# Fitting a minibinder to glutaredoxin-1

How does a small helical protein grip a surface that is partly greasy and partly polar? This site on glutaredoxin-1 places proline, tyrosine and methionine side chains near small hydroxyl-bearing residues and a charged arginine. A binder has to cover the nonpolar surface while compensating polar groups for the water they lose.

Target sequence: MAQQFVKAQIKGDKVVVFLKPTCPYCNMAEDVLSKYKFKPGHLVCVDISGRSDMDSVQDYFREITGARTVPRVFIGEQCIGGGSEVSALHRSGKLEAMLTSIEALQ

Starting binder, 93 residues long: SQEERNAREFLRINREFLRRLRELIRRGAGNEELRRVILEYLRRLVKIKVDEEFENVLKAYVVYIRNIRDVRDALDSLRDFLRFAESEVEKML

Predicted complex (target, then binder):
Amino acid sequence: MAQQFVKAQIKGDKVVVFLKPTCPYCNMAEDVLSKYKFKPGHLVCVDISGRSDMDSVQDYFREITGARTVPRVFIGEQCIGGGSEVSALHRSGKLEAMLTSIEALQ
Amino acid sequence: SQEERNAREFLRINREFLRRLRELIRRGAGNEELRRVILEYLRRLVKIKVDEEFENVLKAYVVYIRNIRDVRDALDSLRDFLRFAESEVEKML
């Protein structure tokens, strides 16, 4: 259930952010990503806070990425980590190149 | 320079905050004590201008911590942010 849910969101040409909408650190990650002009549907924010299996979803994040915290960010099929990693990539200028390489930007 | 003085003061308070959070968590501090201490430190950090993005996040955490029912639900993301801010502010020195 949790594994299938997470896997269903991830796709090679999309950025997927698993988040809780009230979490300020999640909002920071989302704001950073929103600076880029994505193809429609290629930046996907997935709210896990309403799910009855939320703990299982976060446990699966730990299993596949090493951390259960949100935000959990996938660029294509690669988890780049959380808010720290997204912000660091943006500040260094590397984020745009990664987004371009998966053909997520207009 | 003023930027370096701000960075040193931010780091001093940020490190104290992380240390205080570890202690509060270890001893099982109650919800309202956690809220009170976290808000105190957040307000201190907001006053020190080191980065516009960090200032915005800190202000959002003030509102979030004030309103969240169970403060423990915010601890993981708050601590992740504080560690990130520490690392980035250290680069300013």
């Amino acid at each position: 259930m949790a594994q299938q849910f997470v896997k269903a969101q991830i796709k090679g040409d999309k950025v997927v952010v698993f988040l809780k909408p009230t979490c300020p650190y999640c909002n920071m990650a989302e704001d950073v990503l929103s600076k880029y002009k994505f193809k429609p549907g290629h930046l996907v924010c997935v709210d896990i806070s309403g799910r009855s299996d939320m703990d299982s979803v976060q446990d699966y994040f730990r299993e596949i990425t090493g951390a259960r915290t949100v935000p959990r960010v996938f660029i294509g099929e690669q988890c780049i980590g959380g808010g720290s990693e997204v912000s660091a990539l943006h500040r260094s200028g590397k984020l745009e190149a990664m987004l371009t390489s998966i053909e997520a930007l207009q | 320079s003023q930027e370096e003085r701000n960075a040193r003061e931010f780091l001093r308070i940020n490190r104290e905050f992380l240390r205080r959070l570890r202690e509060l968590i270890r001893r099982g501090a109650g919800n309202e004590e956690l809220r009170r201490v976290i808000l105190e430190y957040l307000r201190r950090l907001v006053k020190i201008k080191v980065d516009e993005e960090f200032e915005n996040v800190l202000k959002a955490y003030v509102v979030y911590i004030r309103n969240i029912r169970d403060v423990r639900d915010a601890l993981d993301s708050l601590r992740d942010f504080l560690r990130f801010a520490e690392s980035e502010v250290e680069k300013m020195l």

Every structure and binding outcome here comes from prediction, and none has been measured. Each variant is made from, and compared with, the best design so far, called the parent.

## Helix 2 and the edge of helix 4

What does E40F do, placing an aromatic ring on binder helix 2 where Glu40 has no steady contact with the target? Predicted binding is about the same, and the parent stays. Phe40 makes no lasting contact either, which probably explains the indifference, although binder Phe84 now meets target Met28.

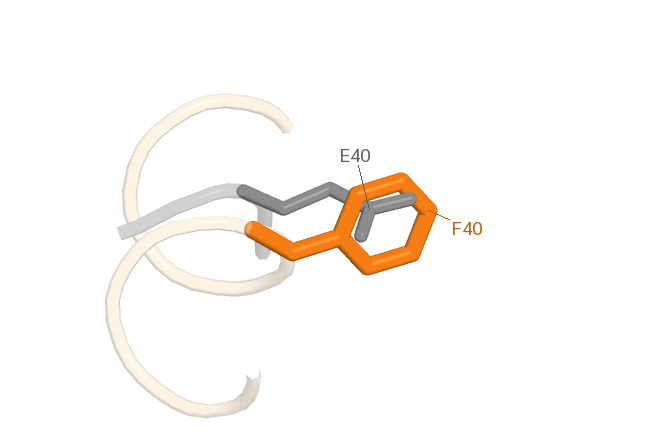
E40F, with the old side chain gray and the new one orange; target residues, blue in close-ups, are too distant to be drawn here. Dashes in these pictures mark polar contacts in a single prediction; the text counts only contacts that most of the models share.

Binder Glu88, on helix 4, forms a salt bridge with target Arg91, so what happens when E88Q removes its charge? The calculation has no real preference, and Glu88 is kept. Gln88 only grazes the arginine. This bridge appears dispensable, perhaps because binder Asp51 and Glu53 also pair with Arg91.

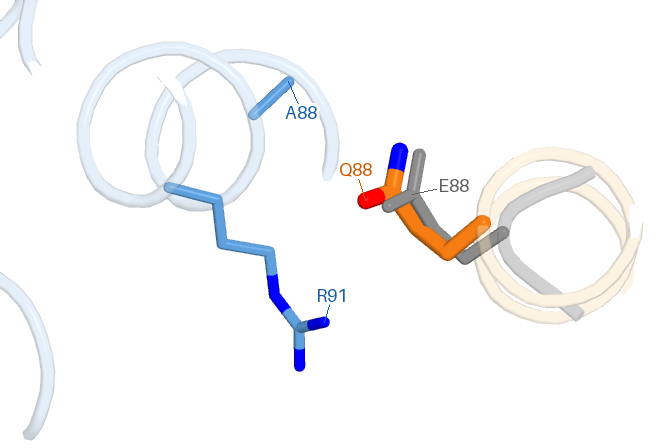
E88Q beside target Ala88 and Arg91.

## Around target Pro24, Tyr25 and Met28

Binder Val57, on helix 3, rests against target Met28, while Asp80, on helix 4, touches target Tyr25 and hydrogen-bonds to Thr69. What comes of lengthening both with V57L and D80E? The pair is predicted to strengthen binding, and this variant becomes the parent. Leu57 spans target Pro24, Tyr25 and Met28. Glu80 keeps the aspartate's contacts but lies near the like charge of target Glu85. Broader nonpolar coverage is a plausible cause, though this variant alone cannot divide the credit.

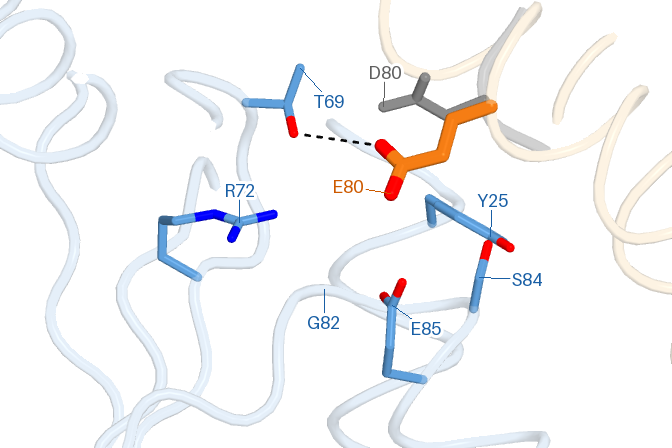
D80E among target Tyr25, Thr69, Arg72 and Glu85.

On helix 3, binder Tyr61 lies against target Pro24. How does Y61F, which removes just the hydroxyl, fare? It is strongly disfavored by the calculation, and Tyr61 stays. The variant cannot be placed reliably on the target. The hydroxyl seems to matter, but the proline contact does not explain why.

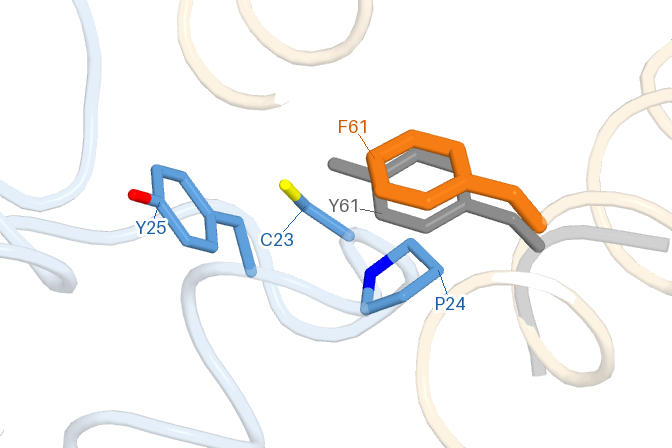
Y61F with target Cys23, Pro24 and Tyr25.

## Helix 3 and the loop before it

What about K49P, in the binder loop where Lys49 has no stable partner on the target? The calculation favors it, and Pro49 is carried forward. The proline makes no steady target contact either. Because its ring restricts the backbone, it may help hold the loop in shape for nearby binder Asp51.

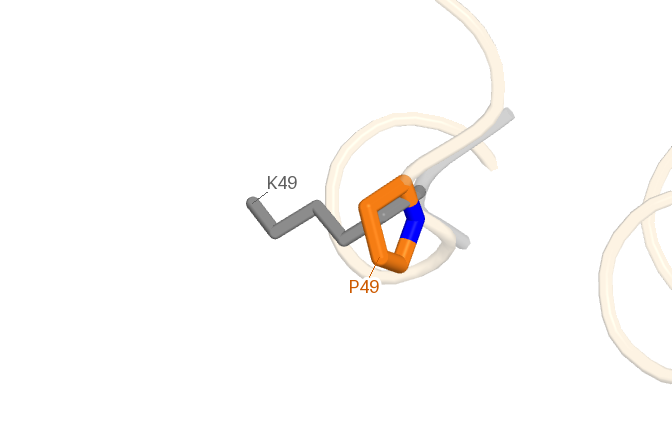
K49P, with no target residue near enough to draw.

Binder Leu57 covers target Pro24, Tyr25 and Met28. What if L57V restores valine while Glu80 remains? Binding is predicted to weaken, so the parent keeps leucine. Val57 reaches only Met28, and binder Phe84 leaves target Ala88. New contacts from binder Ser77, Glu80 and Phe81, to target Tyr25, Thr69 and Met28 respectively, evidently do not compensate. With position 57 isolated, leucine's longer reach looks valuable in itself.

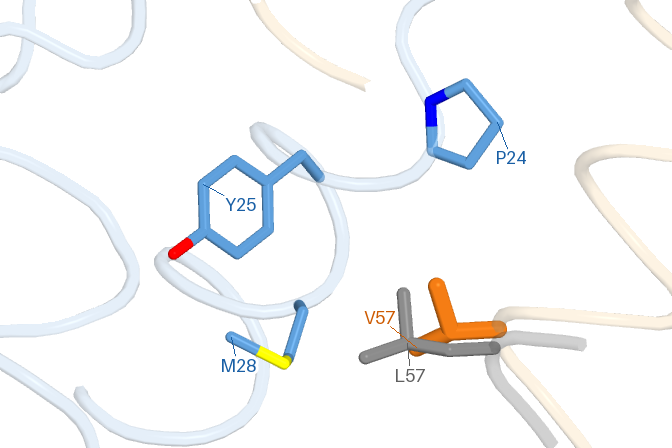
L57V facing target Pro24, Tyr25 and Met28.

## The face of helix 4

Binder Ser77 only brushes target Cys23 and Tyr25. What follows when S77Y puts a large ring there? The calculation disfavors it heavily, and the parent is unchanged. No dependable arrangement of the complex emerges. A likely reading is that tyrosine needs more room than this spot offers.

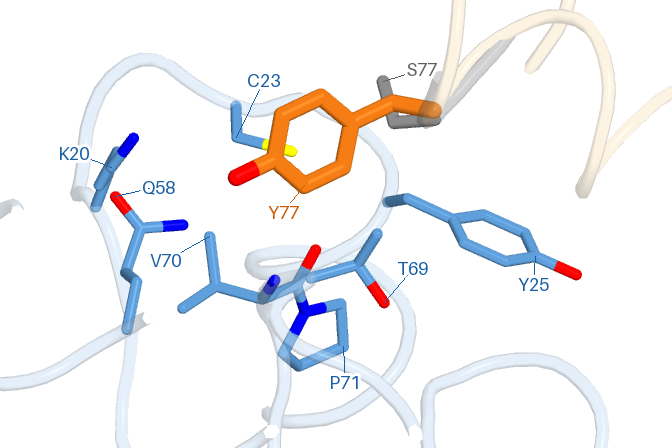
S77Y laid onto the parent's pose, near target Cys23, Tyr25, Thr69 and Val70.

Binder Phe84 lies across target Ser84, Ser87 and Ala88. How does the polar amide of F84Q suit these neighbors? It is predicted to weaken binding greatly, so Phe84 remains. The binder's position becomes uncertain. Small side chains can leave a flat face on a helix, which a rigid ring probably covers better than a flexible amide, even when serines are present.

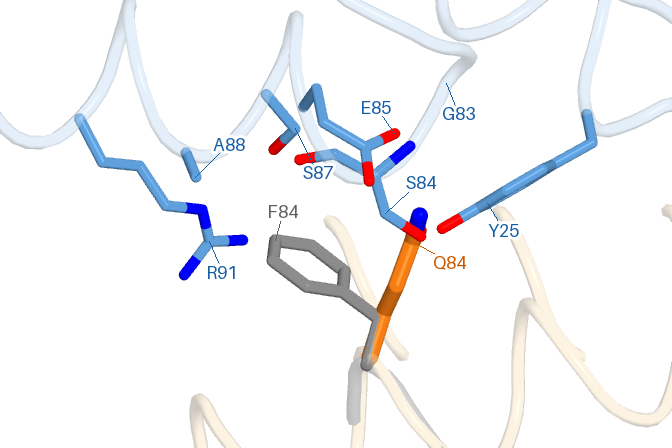
F84Q overlaid on the parent's pose, with target Ser84, Ser87, Ala88 and their neighbors.

In the current parent, binder Glu80 touches target Tyr25 and sits near target Glu85. Does shortening it with E80D matter? The computed outcome is essentially level, and Glu80 stays. Asp80 retains the tyrosine contact and avoids the like charge. Either acid seems to serve here, which suggests that leucine supplies the earlier paired gain.

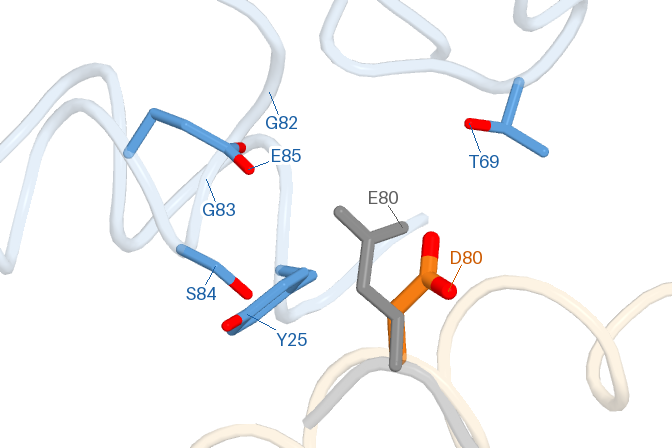
E80D near target Tyr25, Thr69 and Glu85.

## Around target Arg91

Binder Phe54 leans on target Arg91, and binder Phe81 on target Tyr25. What results from exchanging both rings through F54D and F81V? The variant is strongly disfavored by the calculation and is set aside. Asp54 finds no steady partner despite its complementary charge, while Val81 still touches Tyr25. Binder Glu80 gains a hydrogen bond to target Thr69, but Glu53 loses target Met28, and Phe84 loses target Ser87 and Ala88. Packing seems to loosen broadly, and either replacement could be responsible.

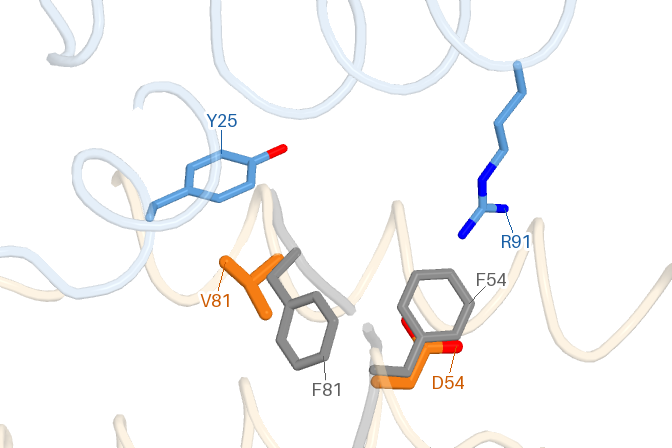
F81V and F54D with target Tyr25 and Arg91.

Binder Glu53 touches target Met28, hydrogen-bonds to Ser87 and forms a salt bridge with Arg91. What does the nonpolar E53I make of this mixed setting? Predicted binding is much weaker, and Glu53 is retained. Ile53 keeps only the methionine contact, while binder Ala60 leaves target Pro24 and binder Phe84 leaves target Ala88. Glutamate probably fits because its carbon stem and charged tip each find suitable partners.

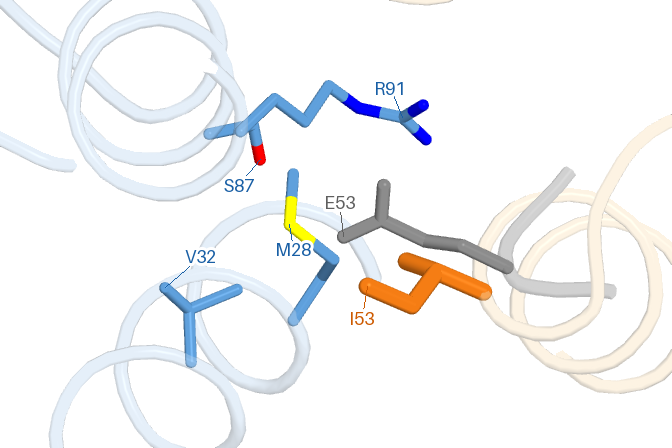
E53I among target Met28, Val32, Ser87 and Arg91.

From the loop, binder Asp51 also forms a salt bridge with target Arg91. How does the small, neutral side chain of D51S compare? The calculation disfavors it by a wide margin, leaving the parent in place. The model settles on no reliable complex. Serine cannot form the ion pair, so this bridge may matter far more than the one from binder Glu88.

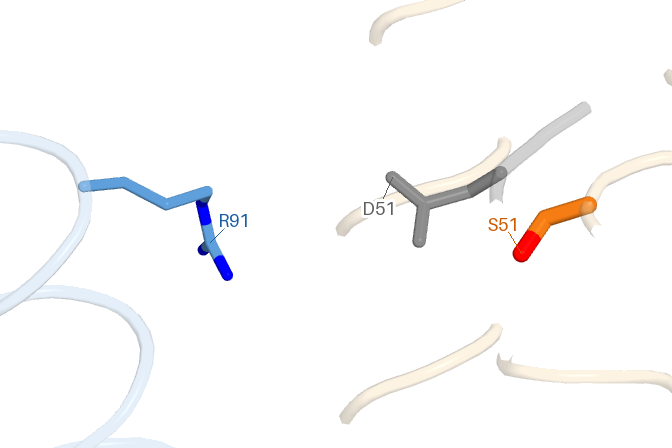
D51S beside target Arg91.

Binder Phe54 contacts target Arg91, and Tyr64, farther along helix 3, contacts target Thr22 and Pro24. What do F54D and Y64F do together? They are predicted to weaken binding sharply, and neither is adopted. There is no trustworthy bound structure to inspect. Suspicion falls on F54D, common to both disfavored pairs, but it is never tested alone, and the lost hydroxyl may also count.

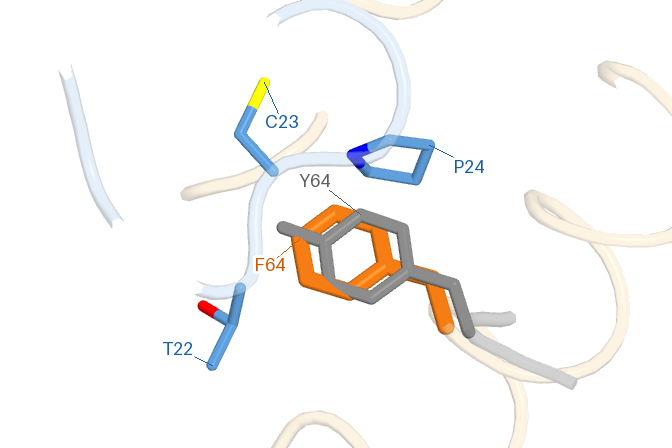
Y64F with target Thr22, Cys23 and Pro24.

## Between target Cys23 and Thr69

Binder Ser77 skims target Cys23 and Tyr25, so what does the added methyl group of S77T do? It is favored by the calculation, and the variant becomes the parent. Thr77 nestles against Cys23. Binder Glu80 now touches and hydrogen-bonds to target Thr69, leaving target Tyr25 and the like charge of Glu85. Together with the tyrosine result, this suggests a small gap with room for a methyl group but not a ring.

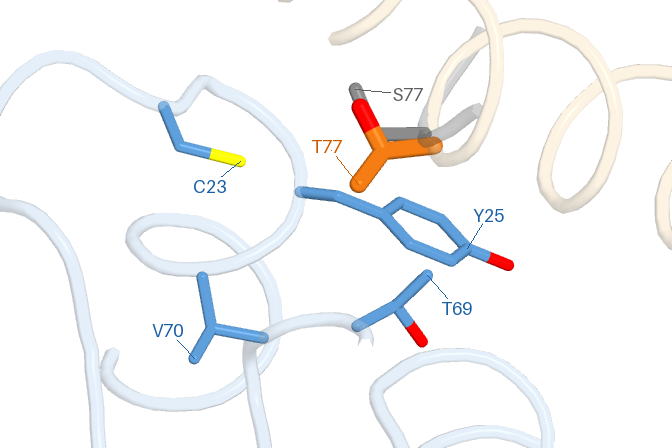
S77T surrounded by target Cys23, Tyr25, Thr69 and Val70.

## The contacts with target Arg91 and Pro24

What if D51E keeps the charge that binder Asp51 offers target Arg91, but on a longer side chain? A large loss of binding is predicted, so aspartate stays. Glu51 still forms the bridge, yet binder Phe54 loses Arg91, and binder Glu53 loses target Met28 and its hydrogen bond to Ser87. The extra length probably preserves the ion pair at the expense of the surrounding fit.

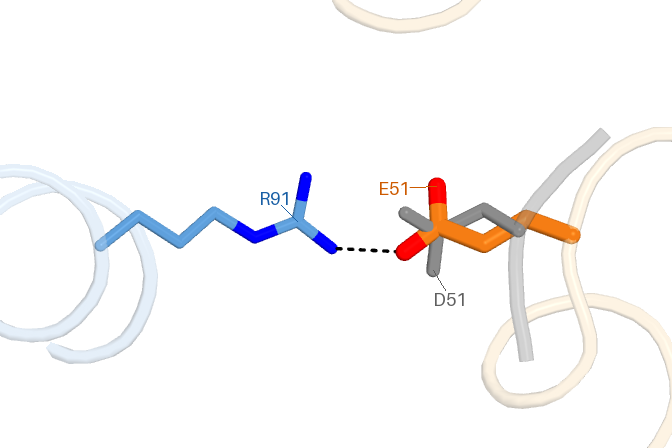
D51E next to target Arg91.

With Pro49 and Thr77 now present, binder Tyr61 still rests on target Pro24. How does Y61F fare in this background? The calculation again strongly disfavors it, and tyrosine is kept. Phe61 maintains the proline contact, but binder Glu53 loses target Met28 and Ser87. Binder Glu80 trades its packing against target Thr69 for Tyr25, near target Glu85 once more. The hydroxyl may help seat the binder, although no target partner for it is evident.

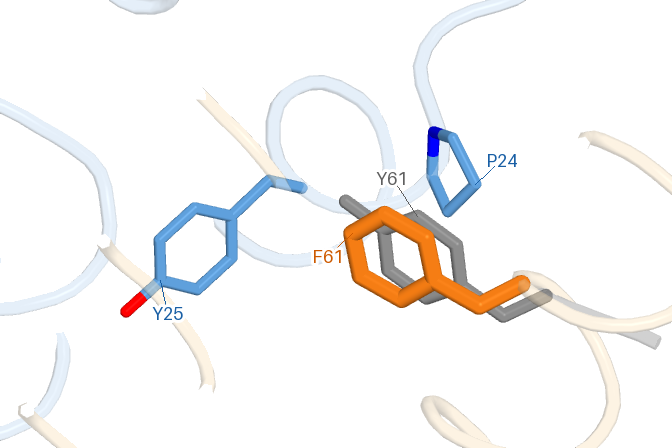
Y61F against target Pro24 and Tyr25.

## The loop and the supporting helices

Binder Val46, on helix 2, has no steady target contact, while Asp51 pairs with target Arg91. What happens when V46A accompanies D51E? Predicted binding falls steeply, and the parent stands. Ala46 stays out of the interface, and Glu51 keeps the bridge, but binder Phe54 again loses the arginine. D51E could account for this, leaving the effect of V46A unknown.

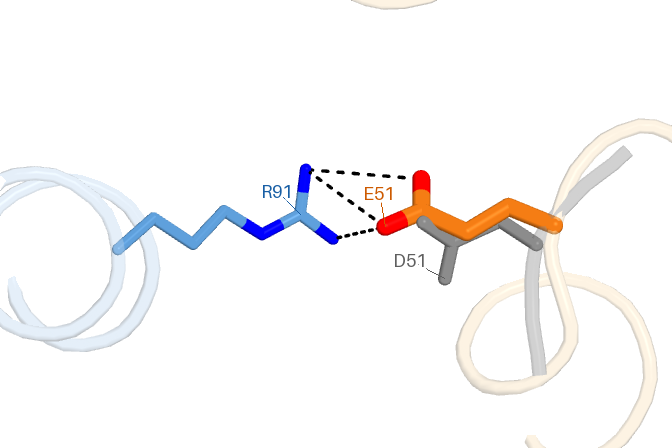
D51E, from the variant that includes V46A, with target Arg91.

Binder Arg43, also on helix 2, likewise lacks a regular target partner. What does reversing its charge with R43E do alongside D51E at the Arg91 bridge? The combination is heavily disfavored by the calculation and is dropped. No convincing placement on the target is found. Glutamate at position 51 is again a likely contributor, and the share of R43E cannot be separated.

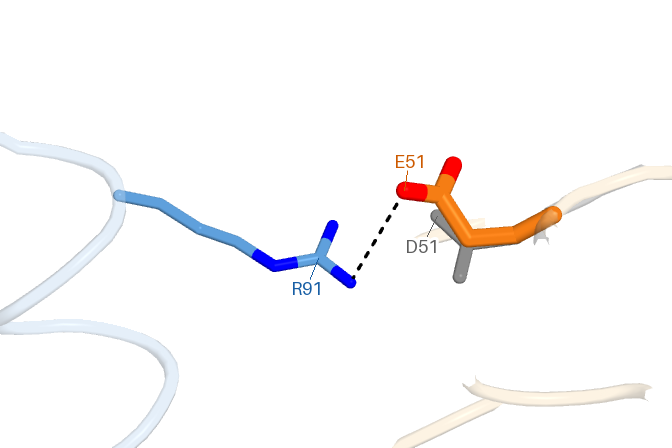
D51E, from the variant that includes R43E, with target Arg91.

Binder Ile25, on helix 1, makes no sustained contact with the target. What is the effect of giving it a charge with I25E? The replacement is predicted to weaken binding and is not kept. Glu25 is also outside the interface, so contacts offer no explanation. Isoleucine may help the binder's own helices pack together.

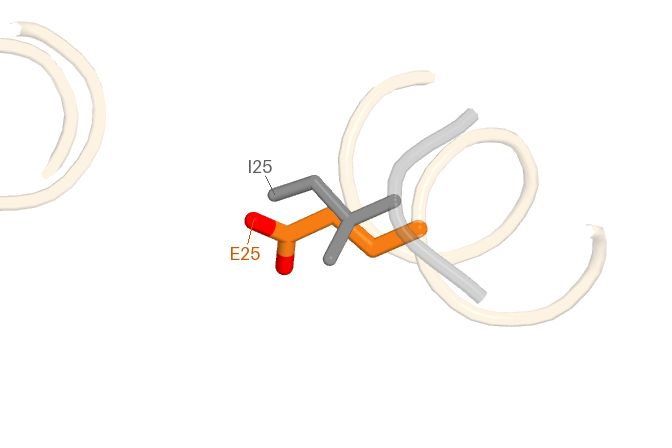
I25E, with no target residue close enough to show.

## The whole interface

The best design overall carries K49P, V57L, S77T and D80E. The calculation favors it strongly over the starting binder and predicts its interface with confidence.

Final sequence: SQEERNAREFLRINREFLRRLRELIRRGAGNEELRRVILEYLRRLVKIPVDEEFENLLKAYVVYIRNIRDVRDALDTLREFLRFAESEVEKML

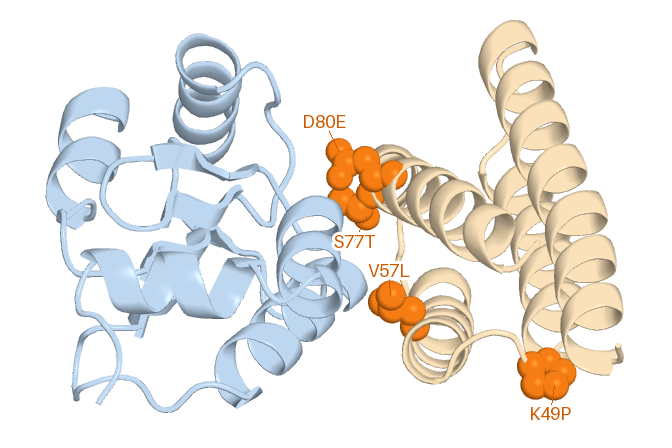
The final complex, with the target pale blue, the binder pale orange and side chains that differ from the start as orange spheres.

The predictions favor broad nonpolar coverage of target Pro24, Tyr25 and Met28. Binder Leu57 spans this patch better than valine, accompanied by Ala60, Tyr61, Tyr64 and Phe81. Of those companions, only Tyr61 is tested alone, and it is favored with its hydroxyl intact. On binder helix 4, the preferences are a compact threonine at position 77 against target Cys23 and an aromatic ring at position 84 over target Ser84, Ser87 and Ala88. Binder position 80 accepts either acid in the background tested.

Around target Arg91, the calculation favors the short acid of binder Asp51, the longer acid of Glu53 and, less certainly, the ring of Phe54. The charge of binder Glu88 appears optional. Away from the target, binder Pro49 and Ile25 are preferred, possibly as structural support.

The predictions argue against a bulky ring at binder position 77, a polar amide at 84, a purely nonpolar side chain at 53, and either neutralizing or lengthening Asp51. At this site, a replacement can keep its own contact and still be disfavored, apparently because its neighbors lose theirs.